The starting design is an 87-residue helical minibinder, modelled with its first two helices lying against a largely helical surface of the HTH-type transcriptional regulator CymR from Atribacterota. Every structure and effect reported here comes from computational prediction, not measurement.

Target sequence: MKISTRARYGLRLLVDLAEHSGKDPVKLKDISRRQNISLNYLRQLIMPLESNNIVRSIRGNRGGYLLGKKPEEINLLDIMNLLEGPMNLVDCVHNKNLCQISDTCPTRKIWVEISEKMEQSLSQRSLKDLMENNEILN

Starting design: SEQEFSRKFLDVMDKYNPELLKGEREVKNSPGADKAEDEGEELYDELSKLYKEFYKNGIDPETEDAEKKIGEYMNRALEILEKYKNQ

A model of the two together, with the target as the first chain:
């Protein structure tokens, strides 16, 4: 398994939004410029985030996006599940039915254990834990 | 489920244009990425409307109805993508 651009760029989108939102919404075009992520890719990523109330949109010329929850309320495992799906090192970790020998597979137990530890680590962290003091430098 | 809809939607979008989904460094160095973002406004507006329609209509909690409903929306997303497919 590999952490794709969905998770990496999705989390960078959310951190940027959290750090630059005040009373005024943040435009995706500004996030695109600051993060060097294509605008259309951000448009793709924001749809599930908005629909799950992670972000919210404001219409109009002064519109854009705001966080829909406090940064400390945005769990990293939830974001990973939304954008990437379940954390699997191999396909059979979360679905024993993909491999007919799953119950007797000598290595499956190790992959299950490692995958669960990764999920536990992410579930203990929030968006706030990713935020940096970059605003001090500006 | 709503998480399954989101994952399948992103899977469909990833197949449409893998160049659009490249990382930060690749976007910066890709000759086509900026053009794609300018041309995408209408496409992504339609996709956003489709996405919001899924959430407004809701889904019957029965698994069979949810799976069929999600598939119908993915086919509609593909139709929208094909409408904007130009060479």
């Amino acid at each position: 398994m590999k952490i794709s651009t969905r998770a990496r760029y999705g989390l960078r989108l959310l951190v940027d939004l959290a750090e630059h939102s005040g009373k005024d919404p943040v435009k995706l075009k500004d996030i695109s410029r600051r993060q060097n992520i294509s605008l259309n890719y951000l448009r793709q990523l924001i749809m599930p985030l908005e629909s799950n109330n992670i972000v919210r949109s404001i219409r109009g010329n002064r519109g854009g996006y705001l966080l829909g929850k406090k940064p400390e309320e945005i769990n990293l495992l939830d974001i990973m599940n939304l954008l990437e799906g379940p954390m699997n090192l191999v396909d059979c970790v979360h679905n024993k039915n993909l491999c007919q020998i799953s119950d007797t597979c000598p290595t499956r137990k190790i992959w299950v254990e490692i995958s669960e530890k990764m999920e536990q680590s992410l579930s203990q962290r929030s968006l706030k834990d990713l935020m940096e003091n970059n605003e001090i430098l500006n | 489920s709503e998480q399954e809809f989101s994952r399948k939607f992103l899977d469909v979008m990833d197949k449409y244009n893998p160049e659009l989904l490249k990382g930060e460094r690749e976007v910066k160095n890709s000759p086509g990425a900026d053009k794609a973002e300018d041309e995408g406004e209408e496409l992504y507006d339609e996709l956003s409307k489709l996405y919001k329609e899924f959430y407004k209509n809701g889904i019957d909690p029965e698994t069979e109805d949810a799976e069929k409903k999600i598939g119908e929306y993915m086919n509609r997303a593909l139709e929208i993508l094909e409408k904007y497919k130009n060479q």

On binder helix 1, L10 sits among target R6, Q44, P48 and L83, while D11 and D14 form salt bridges with target R6. On binder helix 2, Y44 lies across target N40, R43, Q44 and M47, and Y51 covers target M47, P48 and S51. Each step below is compared with the reference, the best design so far, which is initially the starting design. All changes are in the binder.

## Step 1: F9R

Predicted binding strength for the F9R variant is far lower than for the reference. F9, on helix 1, rests against target M47, whereas the arginine variant has no reliable placement on the target. An aromatic ring is a good partner for methionine, and a charged group is probably costly beside this nonpolar side chain. F9 is retained.

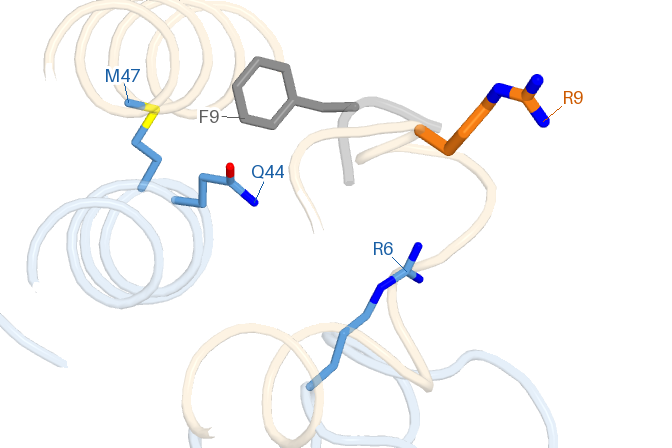
F9R laid onto the earlier design's pose, with the old side chain in gray, the new one in orange and target R6, Q44 and M47 in blue. Only one of the repeated predictions is pictured each time, with dashes for its possible hydrogen bonds; the text follows the consensus of the predictions, so the two can differ.

## Step 2: R7L, D11I and A36S

As a variant of the reference, R7L/D11I/A36S is predicted to be a much weaker binder, and it is set aside. On helix 1, R7 lies against target G85 and D11 pairs with target R6; on helix 2, A36 only grazes target N40. Isoleucine cannot form a salt bridge, which may contribute, but the variant's pose is uncertain and the three effects cannot be separated.

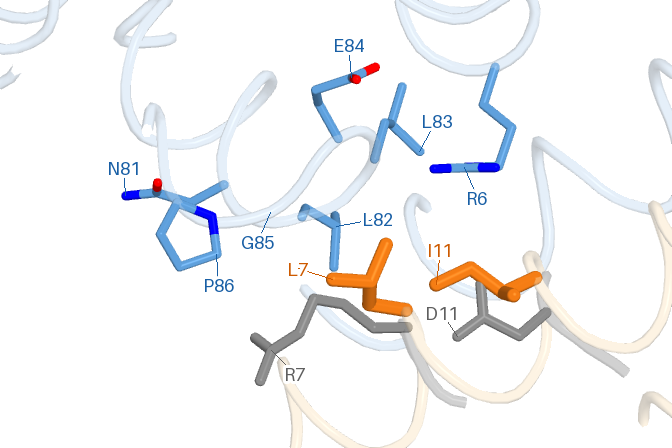
R7L and D11I with target R6, N81, L82, L83, E84, G85 and P86.

## Step 3: Y44L

Against the reference, Y44L is computed to bind far more weakly. The tyrosine spans target N40, R43, Q44 and M47 and hydrogen-bonds to that glutamine. With leucine, no dependable complex emerges. Leucine is hydrophobic but lacks the reach, flat face and hydroxyl of tyrosine, so hydrophobicity alone seems insufficient here. The reference stands.

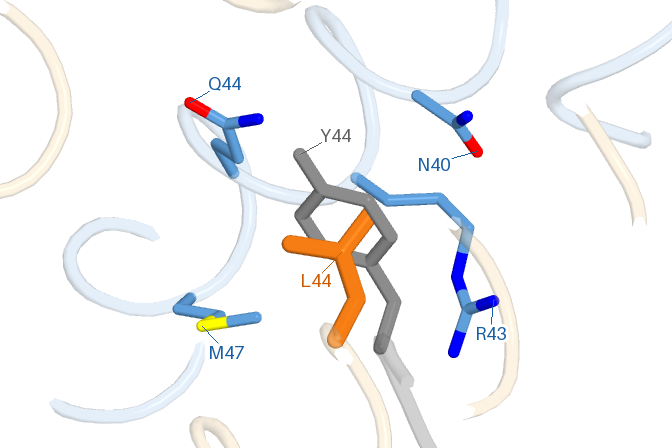
Y44L with target N40, R43, Q44 and M47.

## Step 4: L21I, Y44K and Y51V

The combination of L21I, Y44K and Y51V is classed by prediction as strongly affinity-reducing. In the reference, L21 touches target Y41, and the two tyrosines of helix 2 share target M47. The variant cannot be placed with confidence and is dropped. Removing both rings plausibly takes away much of this helix's packing surface, although no single change can be blamed.

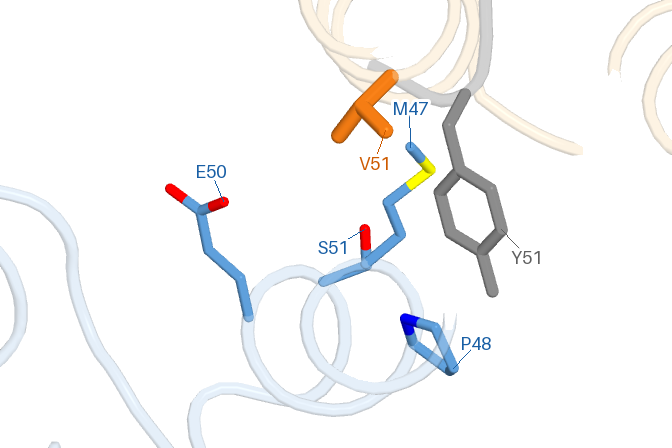
Y51V laid onto the earlier design's pose, with target M47, P48, E50 and S51.

## Step 5: Y44Q

Y44Q appears in the model to impair binding severely. Glutamine could in principle replace the tyrosine's hydrogen bond to target Q44, yet the variant finds no convincing pose. Together with the leucine result, this suggests that the broad ring matters at binder position 44. The tyrosine stays.

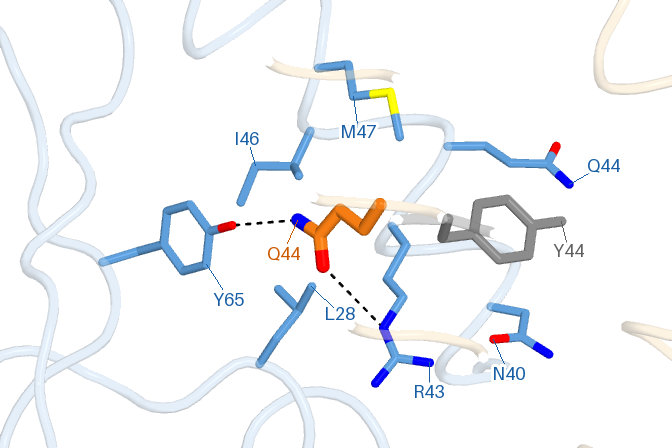
Y44Q with target L28, N40, R43, Q44, I46, M47 and Y65.

## Step 6: L20Y, Y44L and Y51W

Modelling L20Y, Y44L and Y51W together suggests much poorer binding, and none is kept. In the reference, L20 meets target N40 and Y51 covers target M47, P48 and S51; where the larger rings would sit is unresolved. Y44L is damaging alone and could account for the result, so little can be learned about its companions.

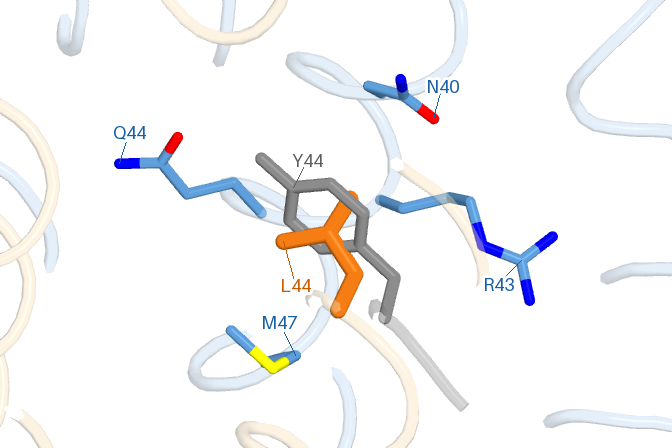
The Y44L change beside target N40, R43, Q44 and M47.

## Step 7: S6M, L21K and Y44F

Computed binding strength for the S6M/L21K/Y44F variant falls far below that of the reference, which remains in place. On helix 1, S6 lies against target P48 and L21 against target Y41. Methionine may crowd the first site, lysine brings charge to the second, and phenylalanine gives up the hydrogen bond to target Q44. Without a trustworthy pose, these explanations cannot be told apart.

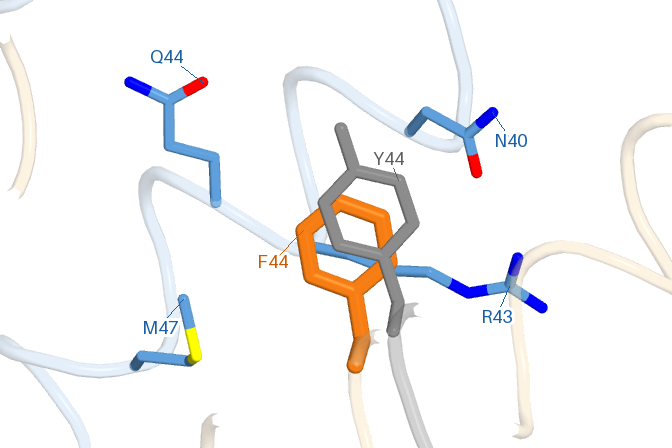
Y44F with target N40, R43, Q44 and M47.

## Step 8: V27Q, D38Y and S48V

With V27Q, D38Y and S48V, the design is expected to be a far weaker binder than the reference. V27 on helix 1 only brushes target S38. On helix 2, S48 brushes target M47 and D38 has no consistent partner. These sparse contacts do not explain why the variant loses its defined placement. The changes are discarded.

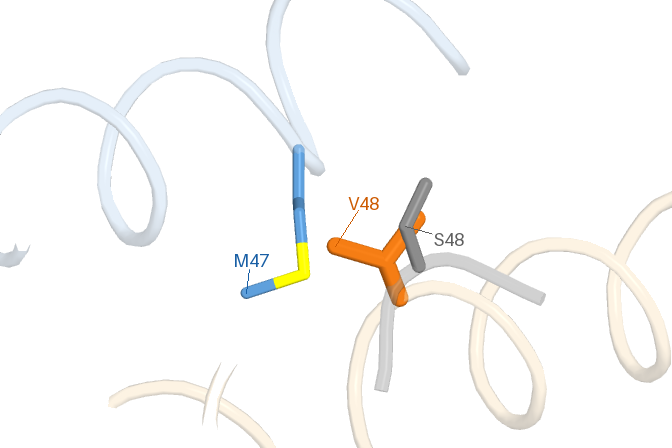
S48V with target M47.

## Step 9: L10Y, E24D and E41D

Compared with the reference, L10Y/E24D/E41D is much weaker in predicted binding and is not kept. L10 occupies the partly nonpolar site formed by target R6, Q44, P48 and L83, while E24 touches target N36 and E41 just reaches target R43. Burying a tyrosine hydroxyl could be costly, but the new complex is too uncertain to show this, and the shortened acids may also contribute.

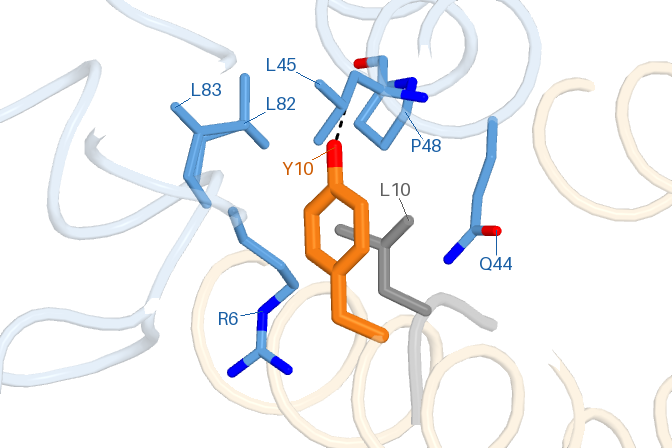
L10Y with target R6, Q44, L45, P48, L82 and L83.

## Step 10: E24D, Y51L and Y55E

The prediction marks E24D, Y51L and Y55E together as sharply affinity-reducing. In the reference, Y51 and Y55 lie a turn apart on helix 2 and both touch target S51, with Y55 also hydrogen-bonding to target N52. The variant has no well-defined binding position, perhaps because leucine and glutamate cannot cover the same surface, though a role for E24D is not excluded. The reference is unchanged.

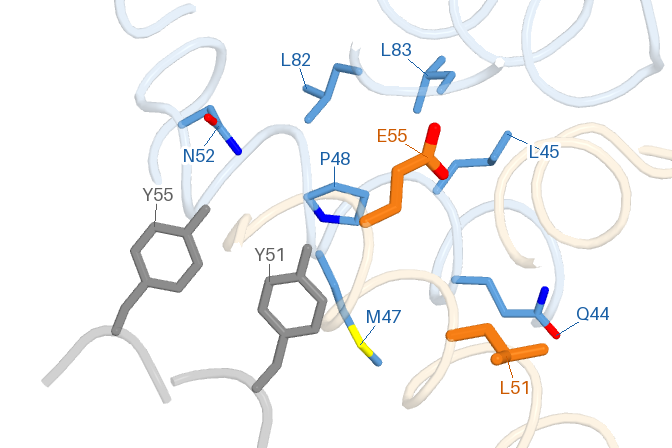
Y51L and Y55E laid onto the earlier design's pose, with target Q44, L45, M47, P48, N52, L82 and L83.

## Step 11: E24W, Y51R and Y55R

E24W, Y51R and Y55R together appear to impair modelled binding greatly. A bulky ring replaces the glutamate beside target N36, and two positive charges replace the tyrosines along target M47, P48, S51 and N52. Arginine probably suits the methionine and proline poorly, but there is no credible pose against which to check this. The starting design remains the reference.

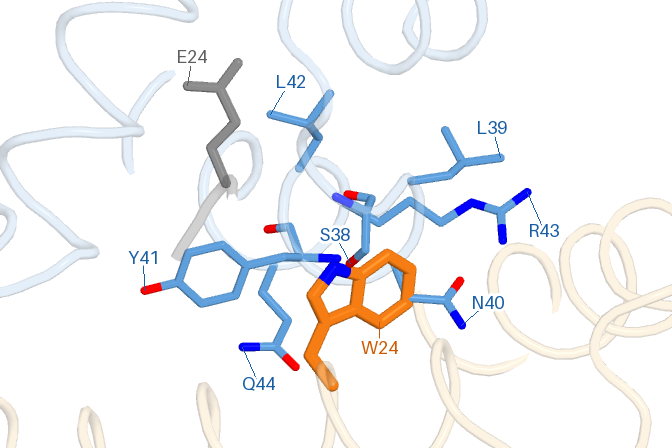
E24W laid onto the earlier design's pose, with target S38, L39, N40, Y41, L42, R43 and Q44.

## Step 12: L10F, E37D and Y44F

Modelling L10F, E37D and Y44F together suggests better binding, and this variant becomes the reference. F10 keeps the leucine's packing partners and also reaches target L45, although the backbone hydrogen bond to target R6 disappears. D37, like the glutamate before it, lies against target L39 and bonds through its backbone to target R43. F44 covers the same residues as the tyrosine, without the hydrogen bond to target Q44.

The binder also shifts. S48 settles against target M47, while D11, L20 and L21 lose their respective contacts with target R6, N40 and Y41. Fuller packing by F10 is a plausible source of the gain, but the changes are not isolated. The hydroxyl at binder position 44 is evidently dispensable in this setting, which hints that S6M or L21K contributes to the loss in step 7.

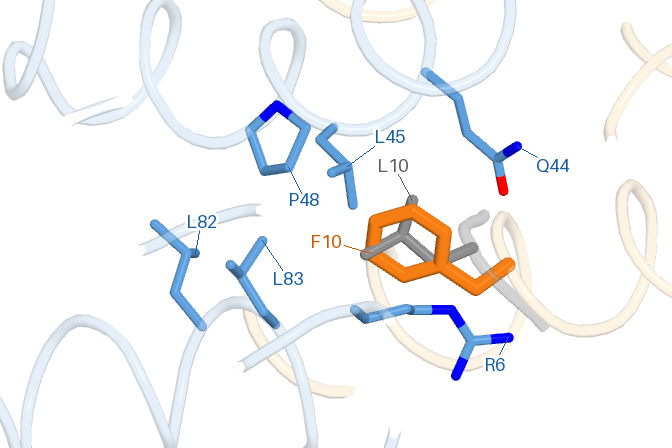
L10F with target R6, Q44, L45, P48, L82 and L83.

## Step 13: E41L

Predicted binding strength for the E41L variant is far higher than for the reference, and the change is carried forward. Both glutamate and leucine at this helix 2 position only skim target R43, so the local contacts do not explain the gain.

The differences lie elsewhere, in a shifted pose. E2 gains a hydrogen bond to target N52, and S6 rests on target L82 and bonds to its backbone. Meanwhile F9 leaves target M47, Y55 leaves target S51, and K52 loses a salt bridge with target E50. The change may therefore act indirectly, through the seating of the whole binder.

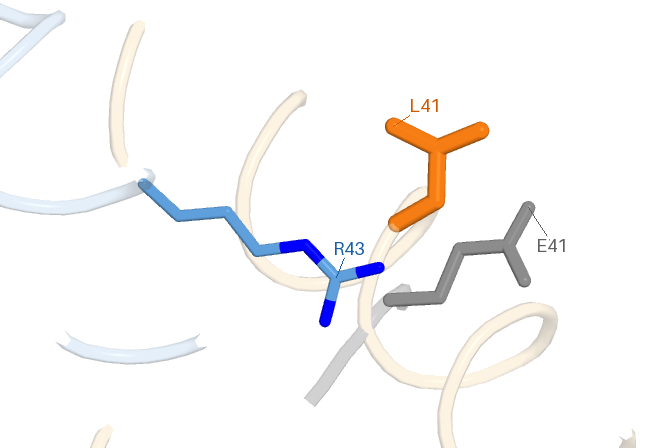
E41L with target R43.

## Step 14: Q3S, L41E and K52R

As a variant of the reference, Q3S/L41E/K52R is predicted to be a stronger binder, and it takes over as the reference. Near the beginning of helix 1, Q3 simply rests on target N81. The shorter serine keeps that contact, hydrogen-bonds to the same residue's backbone and fits against target loop residues G85 and P86. On helix 2, R52 lies against target S51, which the lysine hardly reaches. Elsewhere, E24 gains a hydrogen bond to target N40, S6 loses its packing with target L82, and D45 loses a salt bridge with target R59.

L41E reverses the previous step, and the residue still only skims target R43. Leucine is thus not required for a favorable prediction once S3 and R52 are present. Their closer contacts may outweigh any cost of the reversal, but the individual shares are unknown.

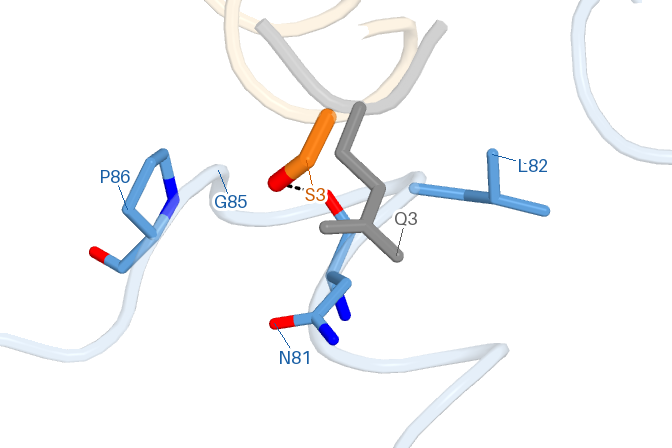
Q3S with target N81, L82, G85 and P86.

## Step 15: S6A, F10L and D14G

Against the reference, S6A/F10L/D14G is computed to bind much more weakly and is dropped. A6 touches target P48 but lacks the hydroxyl with which serine can bond to the backbone of target L82. L10 retains target R6 and Q44 but misses target L45, P48 and L83. G14 gives up the salt bridge to target R6, and glycine also tends to destabilize helices.

As the binder shifts, E2 loses target N52 and L82, and S3 no longer rests on target N81. New hydrogen bonds link R7 to the backbone of target N81 and the backbones of K22 and G23 to target S38. They apparently fail to offset the combined losses along helix 1.

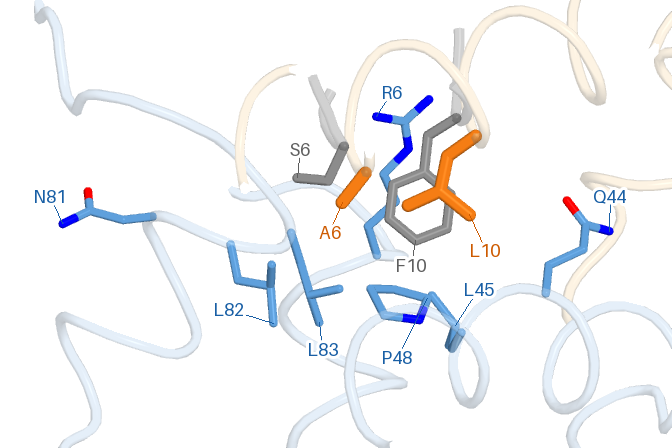
F10L and S6A with target R6, Q44, L45, P48, N81, L82 and L83.

## Step 16: F44N

F44N is classed by prediction as strongly affinity-reducing. The phenylalanine lies across target N40, R43 and Q44, and the variant with small, polar asparagine cannot be positioned reliably. This agrees with the leucine and glutamine results: although those target residues are polar, their side chains seem to offer a surface best covered by an aromatic ring. F44 is retained.

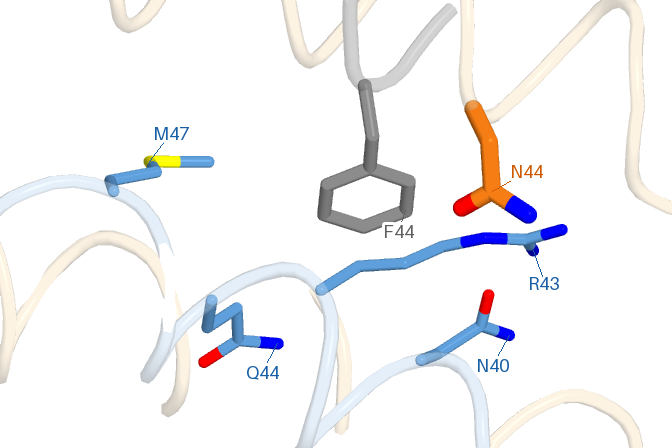
F44N laid onto the earlier design's pose, with target N40, R43, Q44 and M47.

## Step 17: E24Y, D34Y and L81I

E24Y, D34Y and L81I together appear in the model to impair binding severely, so the reference stands. In that design, E24 hydrogen-bonds to target S38 and N40 and to the backbone of target L39 and N40. This is the beginning of a target helix, where exposed backbone NH groups suit a carboxylate. D34 pairs with target K29, while L81, on binder helix 3, scarcely meets target N40. The variant's pose is unresolved, but removing the two acids seems a likelier cause than the conservative L81I change.

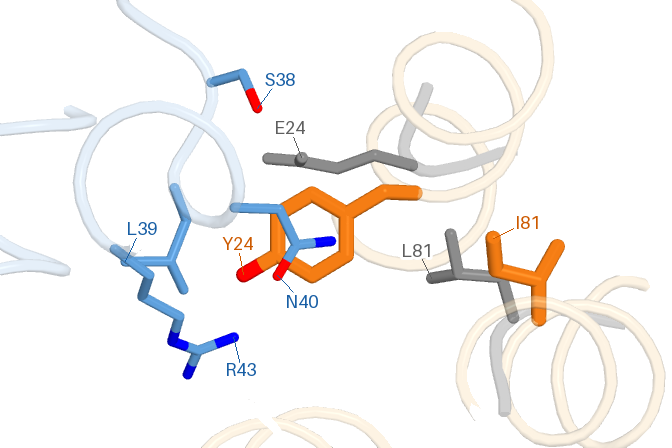
E24Y and L81I laid onto the earlier design's pose, with target S38, L39, N40 and R43.

## Step 18: L20A, D34N and L47Y

Modelling L20A, D34N and L47Y together suggests much poorer binding, and the changes are not kept. A20 no longer reaches target N40, N34 makes a hydrogen bond to target K29 in place of a salt bridge, and Y47 only grazes target M47, against which the leucine sits well. Farther away, E2 trades packing with target L82 for a hydrogen bond to target S51, S6 meets target P48, and S3 loses target N81. The decline may reflect several eroded contacts acting together.

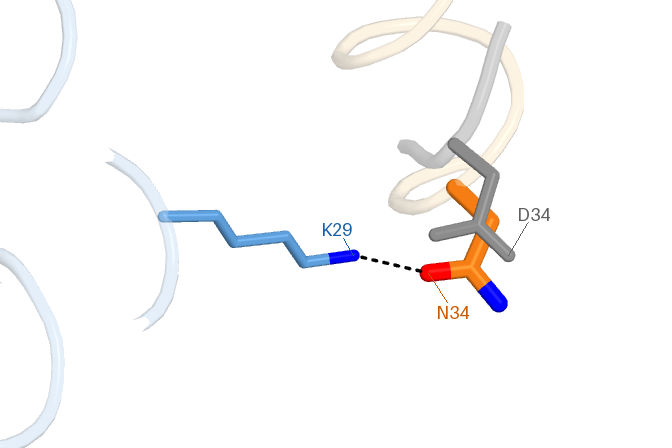
D34N with target K29.

## The resulting design

The best design overall is the variant from step 14, which is predicted to bind far better than the start. It carries Q3S, L10F, E37D, Y44F and K52R, with binder position 41 back at its original glutamate.

Final design: SESEFSRKFFDVMDKYNPELLKGEREVKNSPGADKADDEGEELFDELSKLYREFYKNGIDPETEDAEKKIGEYMNRALEILEKYKNQ

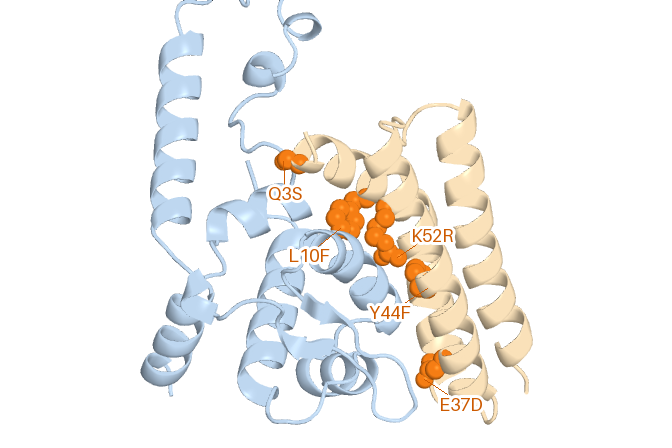
The final complex, with the target in pale blue, the binder in pale orange and the side chains that differ from the start as orange spheres.

## What CymR wants from a binder

On helix 1, the predictions favor phenylalanine at binder position 10, among target R6, Q44, L45, P48 and L83. Small hydrogen-bonding side chains, S3 and S6, suit the backbone of target N81 and L82. Acids serve at positions 11 and 14, both paired with target R6 in the final model, and at position 24, against target S38 to N40. These preferences are inferred from contacts and grouped changes.

On helix 2, the clearest preference is for an aromatic ring at binder position 44, with or without a hydroxyl. L47 and Y51 join F9 and M13 of helix 1 in a largely nonpolar surround for target M47, while D34 and D37 complement target K29. Binder position 41 is less settled: leucine helps greatly in one background, yet the best design has glutamate.

The predictions argue most directly against a nonaromatic residue at binder position 44 and arginine at position 9. More tentatively, they disfavor removing the acids that face target R6, K29 and N40, or replacing the tyrosines at positions 51 and 55. Overall, they favor aromatic and nonpolar packing along the target helix from N40 to S51, flanked by salt bridges and hydrogen bonds to the target backbone.